The target was a protein containing a PD-(D/E)XK endonuclease-like domain. Its site combined a stretch of helix, several strands and neighboring loops, presenting aromatic and charged side chains alongside exposed backbone.

Target sequence: MNLDALRNRDWRKRGRVFEHRDPPLEFEELECDDSGEYRQYTIPDGSRLYSMTSMLGMTSDHTWLDEWRERLGAEAADAETSRCAERGEGVHFSCEHYLNNEPMEKVLEASGNYQWLFKQLKGVLDKRVGVVWVQEIPLYSKSMRVAGRVDLIATWLNENGEWELCVIDFKTSNHVKQKCNIQDYQAQLCGYAKCFYDMFGIKINRLVNIIATEARLEPTIIEFTTRESVPILAQRVKAFHKLLEERA

The binder was a nanobody, numbered here sequentially rather than by an antibody convention.

Starting sequence: EVQLVESGGGLVQPGGSLTLSCAASGFTVSDSVMAWYRQAPGKKRELVAYIGLNGKTIYMDSVKGRFTISRDNAKNSVYLQMNSLRAEDTAVYYCAKWELIPRTSDPSGQYYWGQGTLVTVSS

The predicted pose of the binder on its target:
């Protein structure tokens, strides 16, 4: 009998049941247009807004990515990009299904060959998530002129043993990430918190990335406050608005 | 101590109007998410409307365009203006303060409730 197989099978059968906010928050779905260079959403008043990730892409330096592709060669870089996309999508769907209390068989099927990365996230979700408020809902801000789809807003158990409402985003990574290296993730989280406040009038002061990493068996959890993150977001929004003015 | 006292309920004909009031004490209404809930006989309590810290208002679909939540910070009160009332609006209406996330060990959060005021829509 293989003790490692029994141990792994044990975690695959043990699913937590998550409480969901009742009644759920009401929202309108946004029509998404991917046909152009950058993703756009149509919000309820008919306005079209760029996605959060499009804003970040427009205001980022892509030199490191170009250099990486040249170093590996196009074929190898494309293969790694496809692998990372499959990994991210599968693990993301496993988290979504799991938080929605779906059967573990369906949850595990979504991550396929990457179940061991989902295991890292499951451990965090089991211990740190309280009540699920929303999953995969569209958020927008007319003042920032961005829209997007947030992974999770839920109550989160902080380091002091206290519950806080939190914007939570799931990532996978080849390498261990450090807080100083993920300012784009920080801006994205803060942007969703600002969108949520604009739409619902509810403040969220805690922001979390939960990162399943191939370099380790343990997840990386990186937390920010909304307060410390506002300057980061503001810098990107300002640059974004300047680009929009140039294109007008 | 947090207290919420509802008033303004009563009997009204279909198509009629009522204004519900919620007088709050022990906290400032503009510092909290304030809501109206209702409970019809044999049904569970349901959210009708809320008003957020920035004044954003949200309504359940069946009352949009007919009901208006508002607050008066000088009177520390919250109101629900109900127009075009229908029989299905008959319920006990509750004012609520959302204690969104207490910094405690309870992940569910807390609500503070008033005693309720009955609205009956009947010919």
């Amino acid at each position: 009998m293989n003790l490692d197989a029994l141990r792994n099978r044990d975690w695959r059968k043990r699913g937590r049941v998550f409480e969901h906010r009742d009644p759920p928050l009401e929202f309108e779905e946004l029509e998404c247009d991917d046909s152009g260079e950058y993703r756009q959403y149509t919000i309820p008043d008919g306005s079209r807004l760029y996605s959060m990730t499009s804003m970040l892409g427009m205001t980022s330096d892509h030199t490191w990515l170009d250099e990486w592709r040249e170093r590996l060669g196009a074929e190898a870089a494309d293969a790694e990009t496809s692998r990372c996309a499959e990994r991210g999508e599968g693990v993301h769907f496993s988290c979504e299904h799991y938080l929605n209390n779906e059967p573990m068989e369906k949850v595990l099927e979504a991550s396929g060959n990457y179940q061991w990365l989902f295991k890292q996230l499951k451990g965090v979700l089991d211990k740190r998530v309280g009540v699920v408020w929303v999953q995969e809902i569209p958020l927008y801000s007319k003042s920032m002129r961005v829209a997007g789809r947030v992974d999770l807003i839920a109550t989160w158990l902080n380091e002091n043993g206290e519950w806080e409402l939190c914007v939570i985003d799931f990532k996978t990574s080849n390498h261990v990430k450090q807080k100083c290296n993920i300012q784009d993730y920080q801006a994205q989280l803060c942007g969703y918190a600002k969108c949520f406040y604009d739409m619902f009038g509810i403040k969220i002061n805690r922001l979390v990335n939960i990162i399943a990493t191939e370099a380790r068996l343990e997840p990386t959890i990186i937390e920010f406050t909304t307060r410390e993150s506002v300057p980061i977001l503001a810098q990107r929004v300002k640059a974004f608005h300047k680009l929009l003015e140039e294109r007008a | 101590e947090v207290q919420l006292v509802e008033s303004g309920g009563g009997l009204v004909q279909p198509g009629g109007s009522l204004t519900l009031s919620c007088a709050a004490s022990g906290f400032t209404v503009s510092d909290s998410v304030m809501a109206w809930y209702r409970q019809a006989p044999g049904k569970k309590r349901e959210l009708v409307a809320y008003i957020g810290l920035n004044g954003k208002t949200i309504y359940m679909d069946s009352v949009k365009g007919r009901f208006t939540i508002s607050r008066d910070n000088a009177k520390n009160s919250v109101y629900l203006q109900m127009n075009s009332l229908r029989a299905e609006d008959t319920a006990v209406y509750y004012c609520a303060k959302w204690e969104l996330i207490p910094r405690t060990s309870d992940p569910s959060g807390q609500y503070y409730w008033g005693q309720g005021t009955l609205v009956t829509v009947s010919s």

All structures and binding changes described here were computed predictions, not experimental observations. Each design was made from, and compared with, the best so far, called the reference. The first reference was the starting nanobody, which could not be placed reliably on the target.

## Design 1: Lys56 to Ala

The predicted outcome of editing Lys56 to Ala, in the binder's CDR2 loop, was a loss of binding. The edit replaced a long, positive side chain with a methyl group. Neither version had a dependable pose, so contacts could not explain the loss.

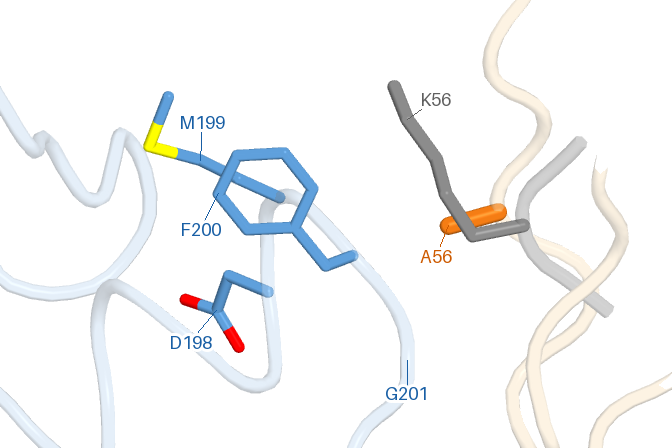
Lys56 to Ala, with the old side chain gray, the new one orange, and target residues Asp198 through Gly201 blue. In every panel, a dashed line is a polar contact in that particular model; only those that persist from model to model count as bonds in the text.

## Design 2: Asn54 to Ile

For Asn54 to Ile, also in CDR2, the computed verdict was unfavorable. A branched hydrocarbon replaced an amide capable of hydrogen bonding, but the binder's placement stayed uncertain, as did the cause.

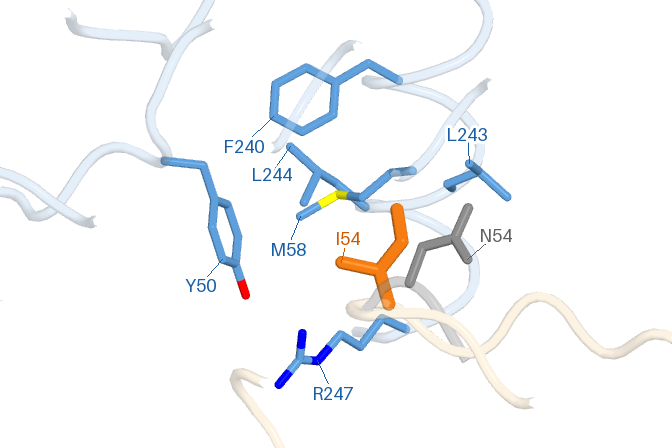
Asn54 to Ile, with the old binder overlaid on the new pose, near target residues including Phe240, Leu243 and Arg247.

## Design 3: Val33 to Tyr

Val33 to Tyr, within the binder's CDR1, disfavored binding in the model. The larger aromatic side chain brought no credible pose from which to read a reason.

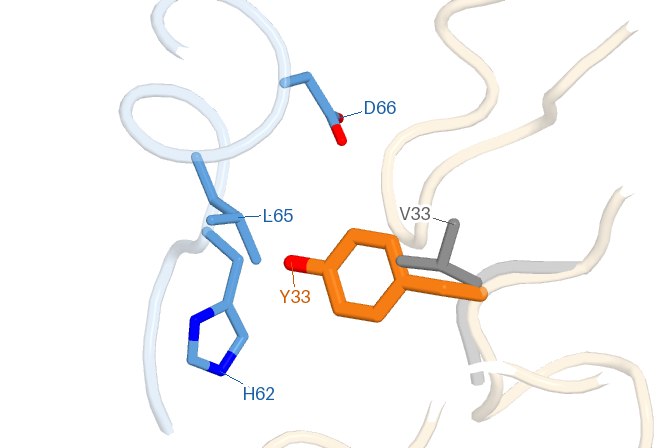
Val33 to Tyr, with the old binder overlaid on the new pose, near target His62, Leu65 and Asp66.

## Design 4: Gly52 to Lys

The predicted effect of Gly52 to Lys, judged against the reference, was a reduction in binding. CDR2 gained bulk and charge, yet its contacts remained unresolved. The starting nanobody was still the reference.

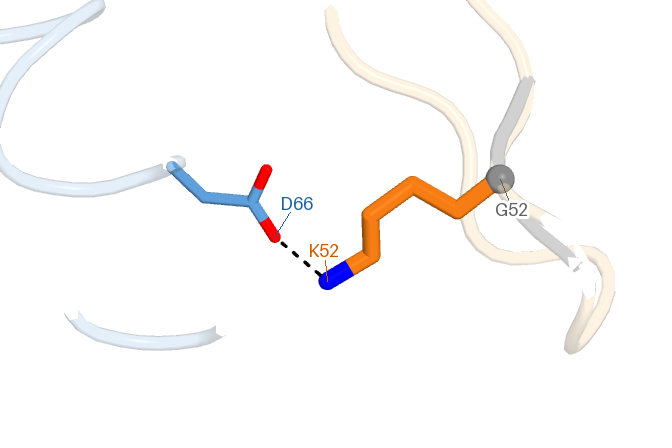
Gly52 to Lys, with the old binder overlaid on the new pose, near target Asp66.

## Design 5: Leu53 to Glu

As a result of editing Leu53 to Glu in CDR2, predicted affinity increased greatly. The binder now took a defined pose, in which Glu53 lay against target Lys203, formed a salt bridge with it, and shared a backbone-to-backbone hydrogen bond with target Gly201. A polar side chain able to find a partner probably suited this spot better than leucine. This design became the reference.

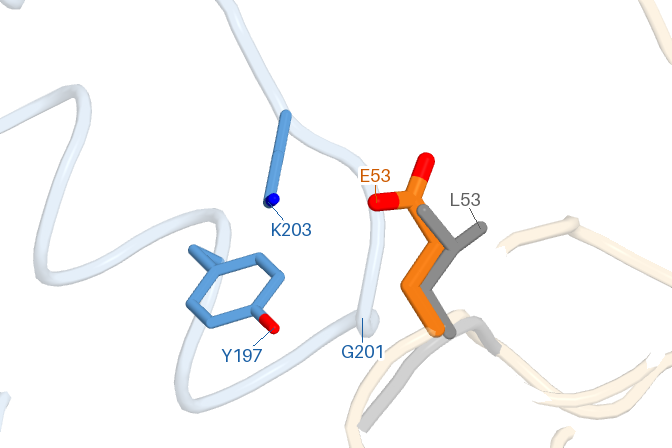
Leu53 to Glu beside target Tyr197, Gly201 and Lys203.

## Design 6: Gly52 to Leu

The modelled outcome of Gly52 to Leu was a large loss of binding. Glycine had only grazed target Phe200 and Gly201, and with leucine the pose became unreliable. Since lysine had also fared worse, the loop may have had little room for a side chain here.

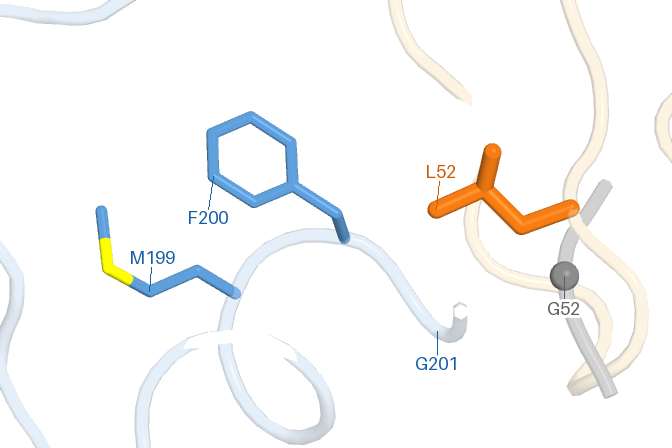
Gly52 to Leu beside target Met199, Phe200 and Gly201.

## Design 7: Asp106 to Ile

For Asp106 to Ile, in CDR3, the predicted verdict was strongly unfavorable. The binder no longer had a convincing placement, which the aspartate's faint contact with target Trp163 did not explain. Asp106 may instead have supported the loop's shape.

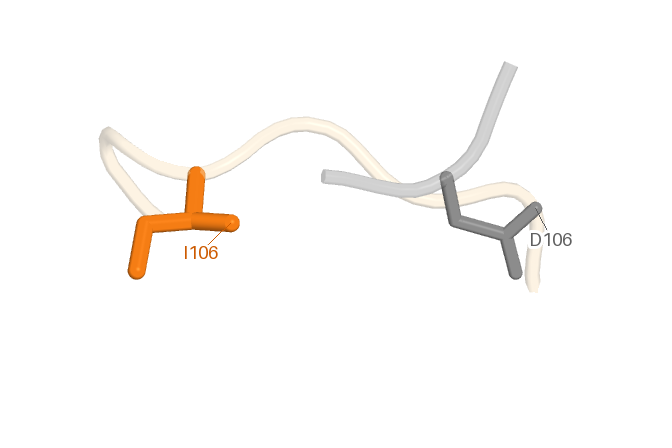
Asp106 to Ile, overlaid on the reference pose, with no target residue near enough to draw.

## Design 8: Lys56 to Trp

Lys56 to Trp strongly disfavored binding in the model. Lysine had rested against target Met199 and Phe200, whereas tryptophan left the pose undetermined. A slender, flexible chain plausibly fitted these nonpolar neighbors in a way that neither a rigid double ring nor a short alanine could.

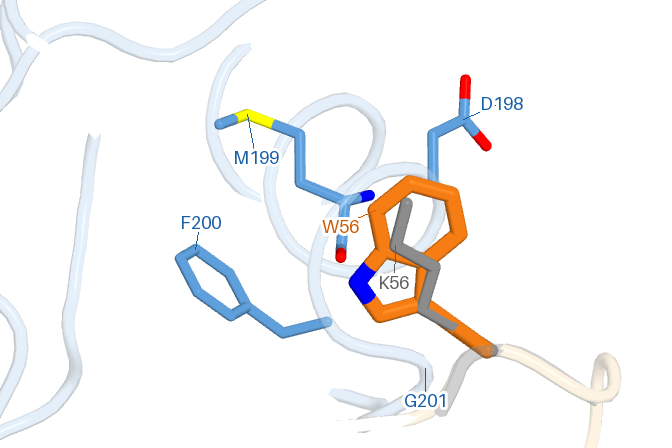
Lys56 to Trp, overlaid on the reference pose, beside target Asp198 through Gly201.

## Design 9: Asn54 to Tyr

The computed effect of Asn54 to Tyr was a large reduction in binding. Asparagine had nestled against target Tyr197 and hydrogen bonded to its backbone. The variant had no trustworthy pose, perhaps because the bulky ring could not reproduce that close polar fit.

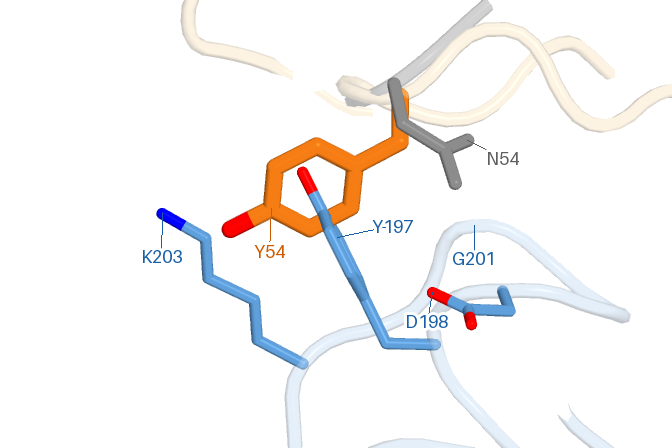
Asn54 to Tyr, overlaid on the reference pose, beside target Tyr197, Asp198, Gly201 and Lys203.

## Design 10: Tyr50 to Phe

After the CDR2 edit Tyr50 to Phe, predicted affinity held. Removing the hydroxyl cost a hydrogen bond to the backbone of target Phe200, but the ring kept its contact with target Ile202 and now leaned on Phe200 too. Binder Asn54, Ile58 and Ile101 also gained packing against target Gly201, Phe200 and Trp163, respectively, which may have compensated. The edit was not carried forward.

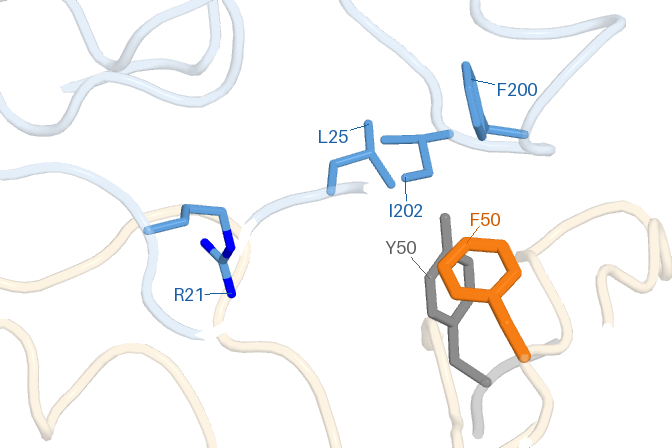
Tyr50 to Phe among target Arg21, Leu25, Phe200 and Ile202.

## Design 11: Ile101 to Gly

The predicted outcome of Ile101 to Gly, in CDR3, was a gain in binding. Isoleucine had merely brushed target Trp163, and glycine made similarly faint contact with Trp163 and Glu164. The neighboring binder residue, Leu100, however, gained a backbone-to-backbone hydrogen bond with target Leu165. Glycine's conformational freedom probably let the two main chains align. This design, which retained Glu53, became the reference.

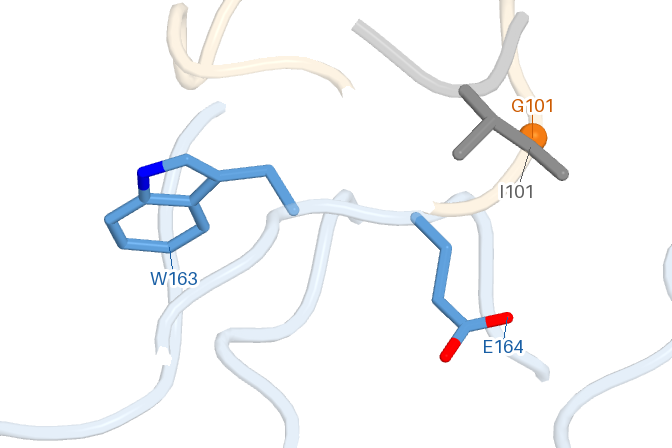
Ile101 to Gly beside target Trp163 and Glu164.

## Design 12: Pro102 to Ala

For Pro102 to Ala, the computed verdict was unfavorable. This CDR3 proline had sat against target Glu164, while alanine only skimmed that residue and nearby Asn158, Glu162 and Trp163. The ring likely supplied both contact surface and backbone restraint.

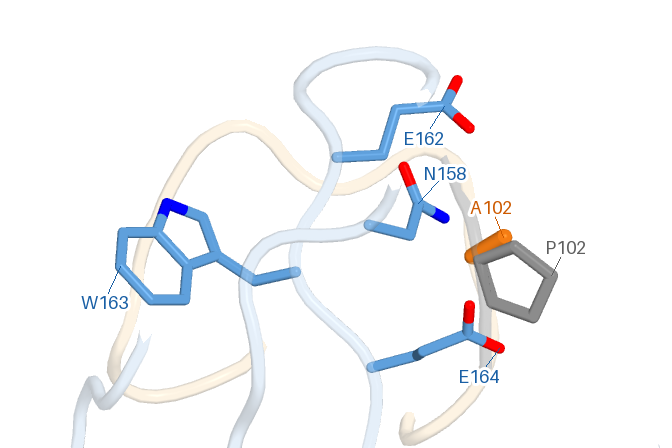
Pro102 to Ala beside target Asn158, Glu162, Trp163 and Glu164.

## Design 13: Val33 to His

Val33 to His, within CDR1, was predicted to disfavor binding strongly. Valine had lightly touched target Gly201 and Ile202, and with histidine the binder could not be placed with confidence. Together with the earlier tyrosine, this suggested a position poorly suited to rings.

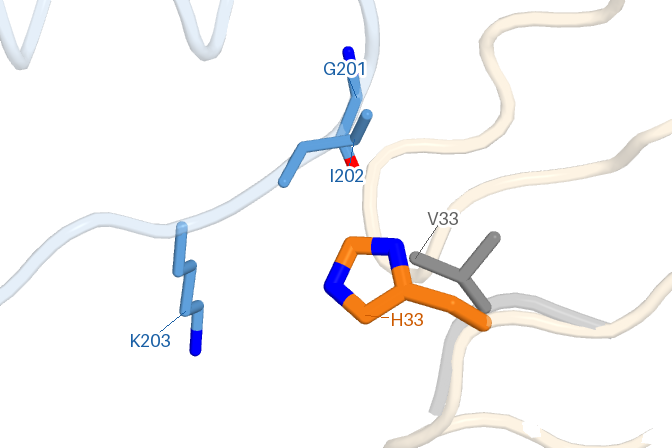
Val33 to His, overlaid on the reference pose, beside target Gly201, Ile202 and Lys203.

## Design 14: Asn54 to Pro

Against the reference, the modelled effect of Asn54 to Pro was a large reduction in binding. Proline lost the hydrogen bond to target Tyr197 and scarcely reached that residue. The backbone bond between binder Leu100 and target Leu165 also disappeared. New packing of binder Glu53 on target Tyr197, and of binder Lys56 on target Gly201, evidently did not compensate. Every replacement at position 54 thus pointed to the value of the small amide.

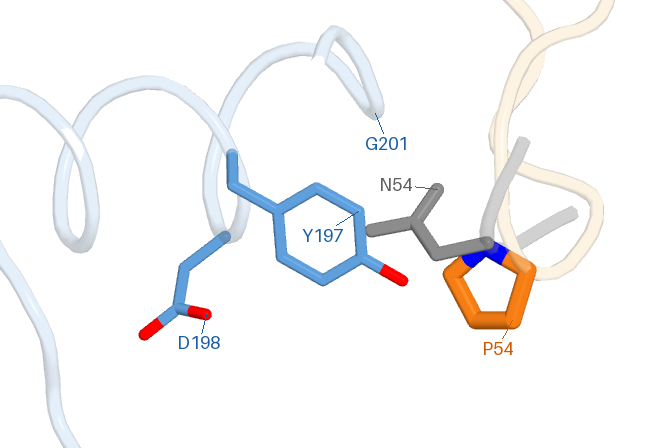
Asn54 to Pro beside target Tyr197, Asp198 and Gly201.

## Design 15: Glu53 to Lys

As a result of editing Glu53 to Lys, expected affinity decreased sharply. The charge reversal removed the salt-bridge partner of target Lys203, and no reliable pose remained. Repulsion between the two lysines was a likely cause.

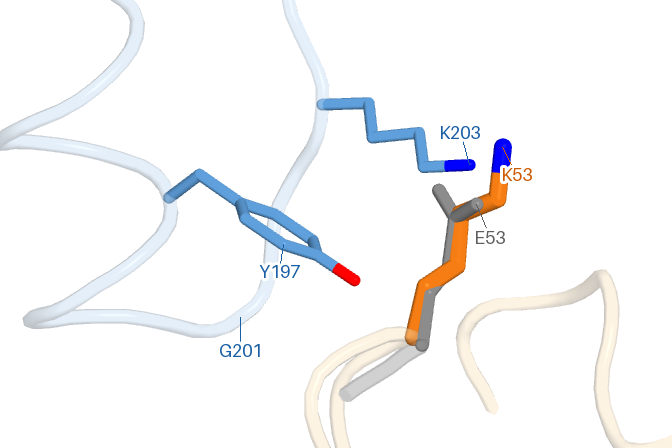
Glu53 to Lys, overlaid on the reference pose, beside target Tyr197, Gly201 and Lys203.

## Design 16: Glu53 to Thr

The predicted outcome of Glu53 to Thr was no real change in binding. Threonine gave up the packing and salt bridge with target Lys203, but kept the backbone bond to Gly201 and added a hydrogen bond to Tyr197. Negative charge therefore seemed dispensable when another polar contact took its place. The reference kept Glu53.

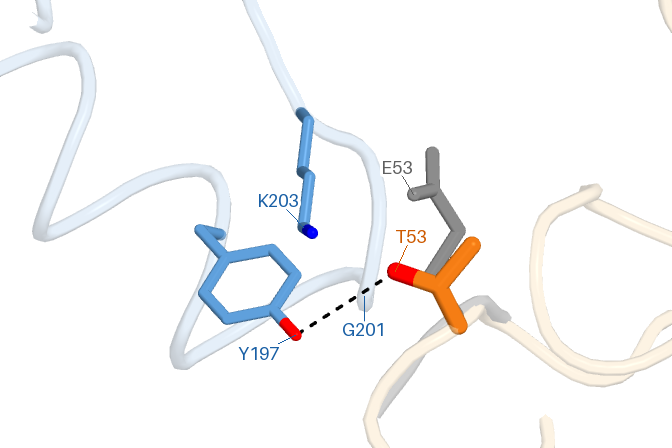
Glu53 to Thr beside target Tyr197, Gly201 and Lys203.

## Design 17: Pro102 to Glu

For Pro102 to Glu, the modelled verdict was unfavorable. Proline's packing on target Glu164 gave way to marginal contact with Trp163 and Glu164, and binder Leu100 lost its backbone bond to target Leu165. Charge repulsion may have contributed, but since alanine also fared worse, loss of the ring was the simpler explanation.

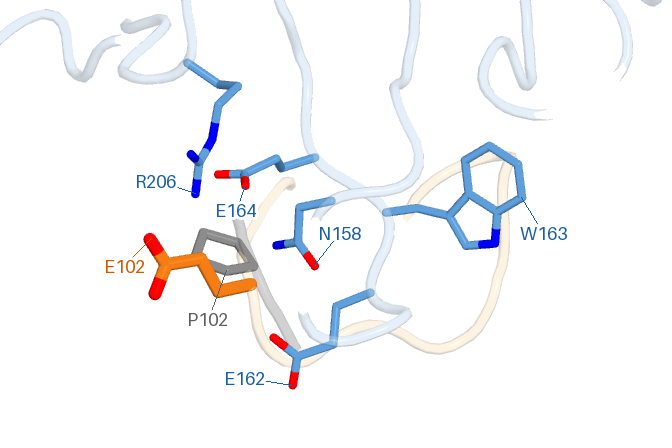
Pro102 to Glu beside target Asn158, Glu162, Trp163, Glu164 and Arg206.

## The preferred interface

The best design carried Leu53 to Glu and Ile101 to Gly. It was predicted to bind far better than the start, with moderate confidence in its interface.

Final sequence: EVQLVESGGGLVQPGGSLTLSCAASGFTVSDSVMAWYRQAPGKKRELVAYIGENGKTIYMDSVKGRFTISRDNAKNSVYLQMNSLRAEDTAVYYCAKWELGPRTSDPSGQYYWGQGTLVTVSS

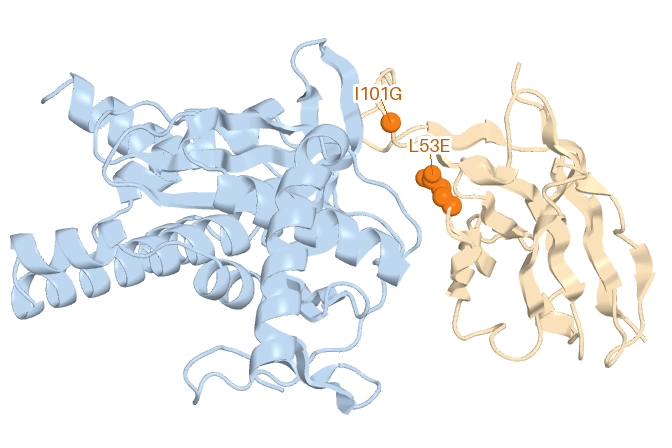
The final complex, with the target pale blue, the binder pale orange, and side chains differing from the start as orange spheres.

The predictions favored a binder that engaged the target's backbone with two loops. In CDR2, this meant glutamate or threonine at position 53, the amide of Asn54 at target Tyr197, an aromatic ring at position 50, and flexible Lys56 across target Met199 and Phe200.

In CDR3, they favored flexible Gly101 beside rigid Pro102, with Leu100 against target Trp133 and Leu165. Binder Arg103, Thr104 and Pro107 added hydrogen bonds to target Glu162, Trp163 and Thr155, respectively, and binder Trp98 covered target Arg21 and Trp133. From the framework, Leu47 and Met60 met target Pro23, and Lys64 paired with target Glu26. These supporting positions were not tested by edits.

The predictions argued against added bulk at binder positions 33, 52 and 56, leucine or lysine at 53, alanine at 56, isoleucine at 106, and replacement of Asn54 or Pro102.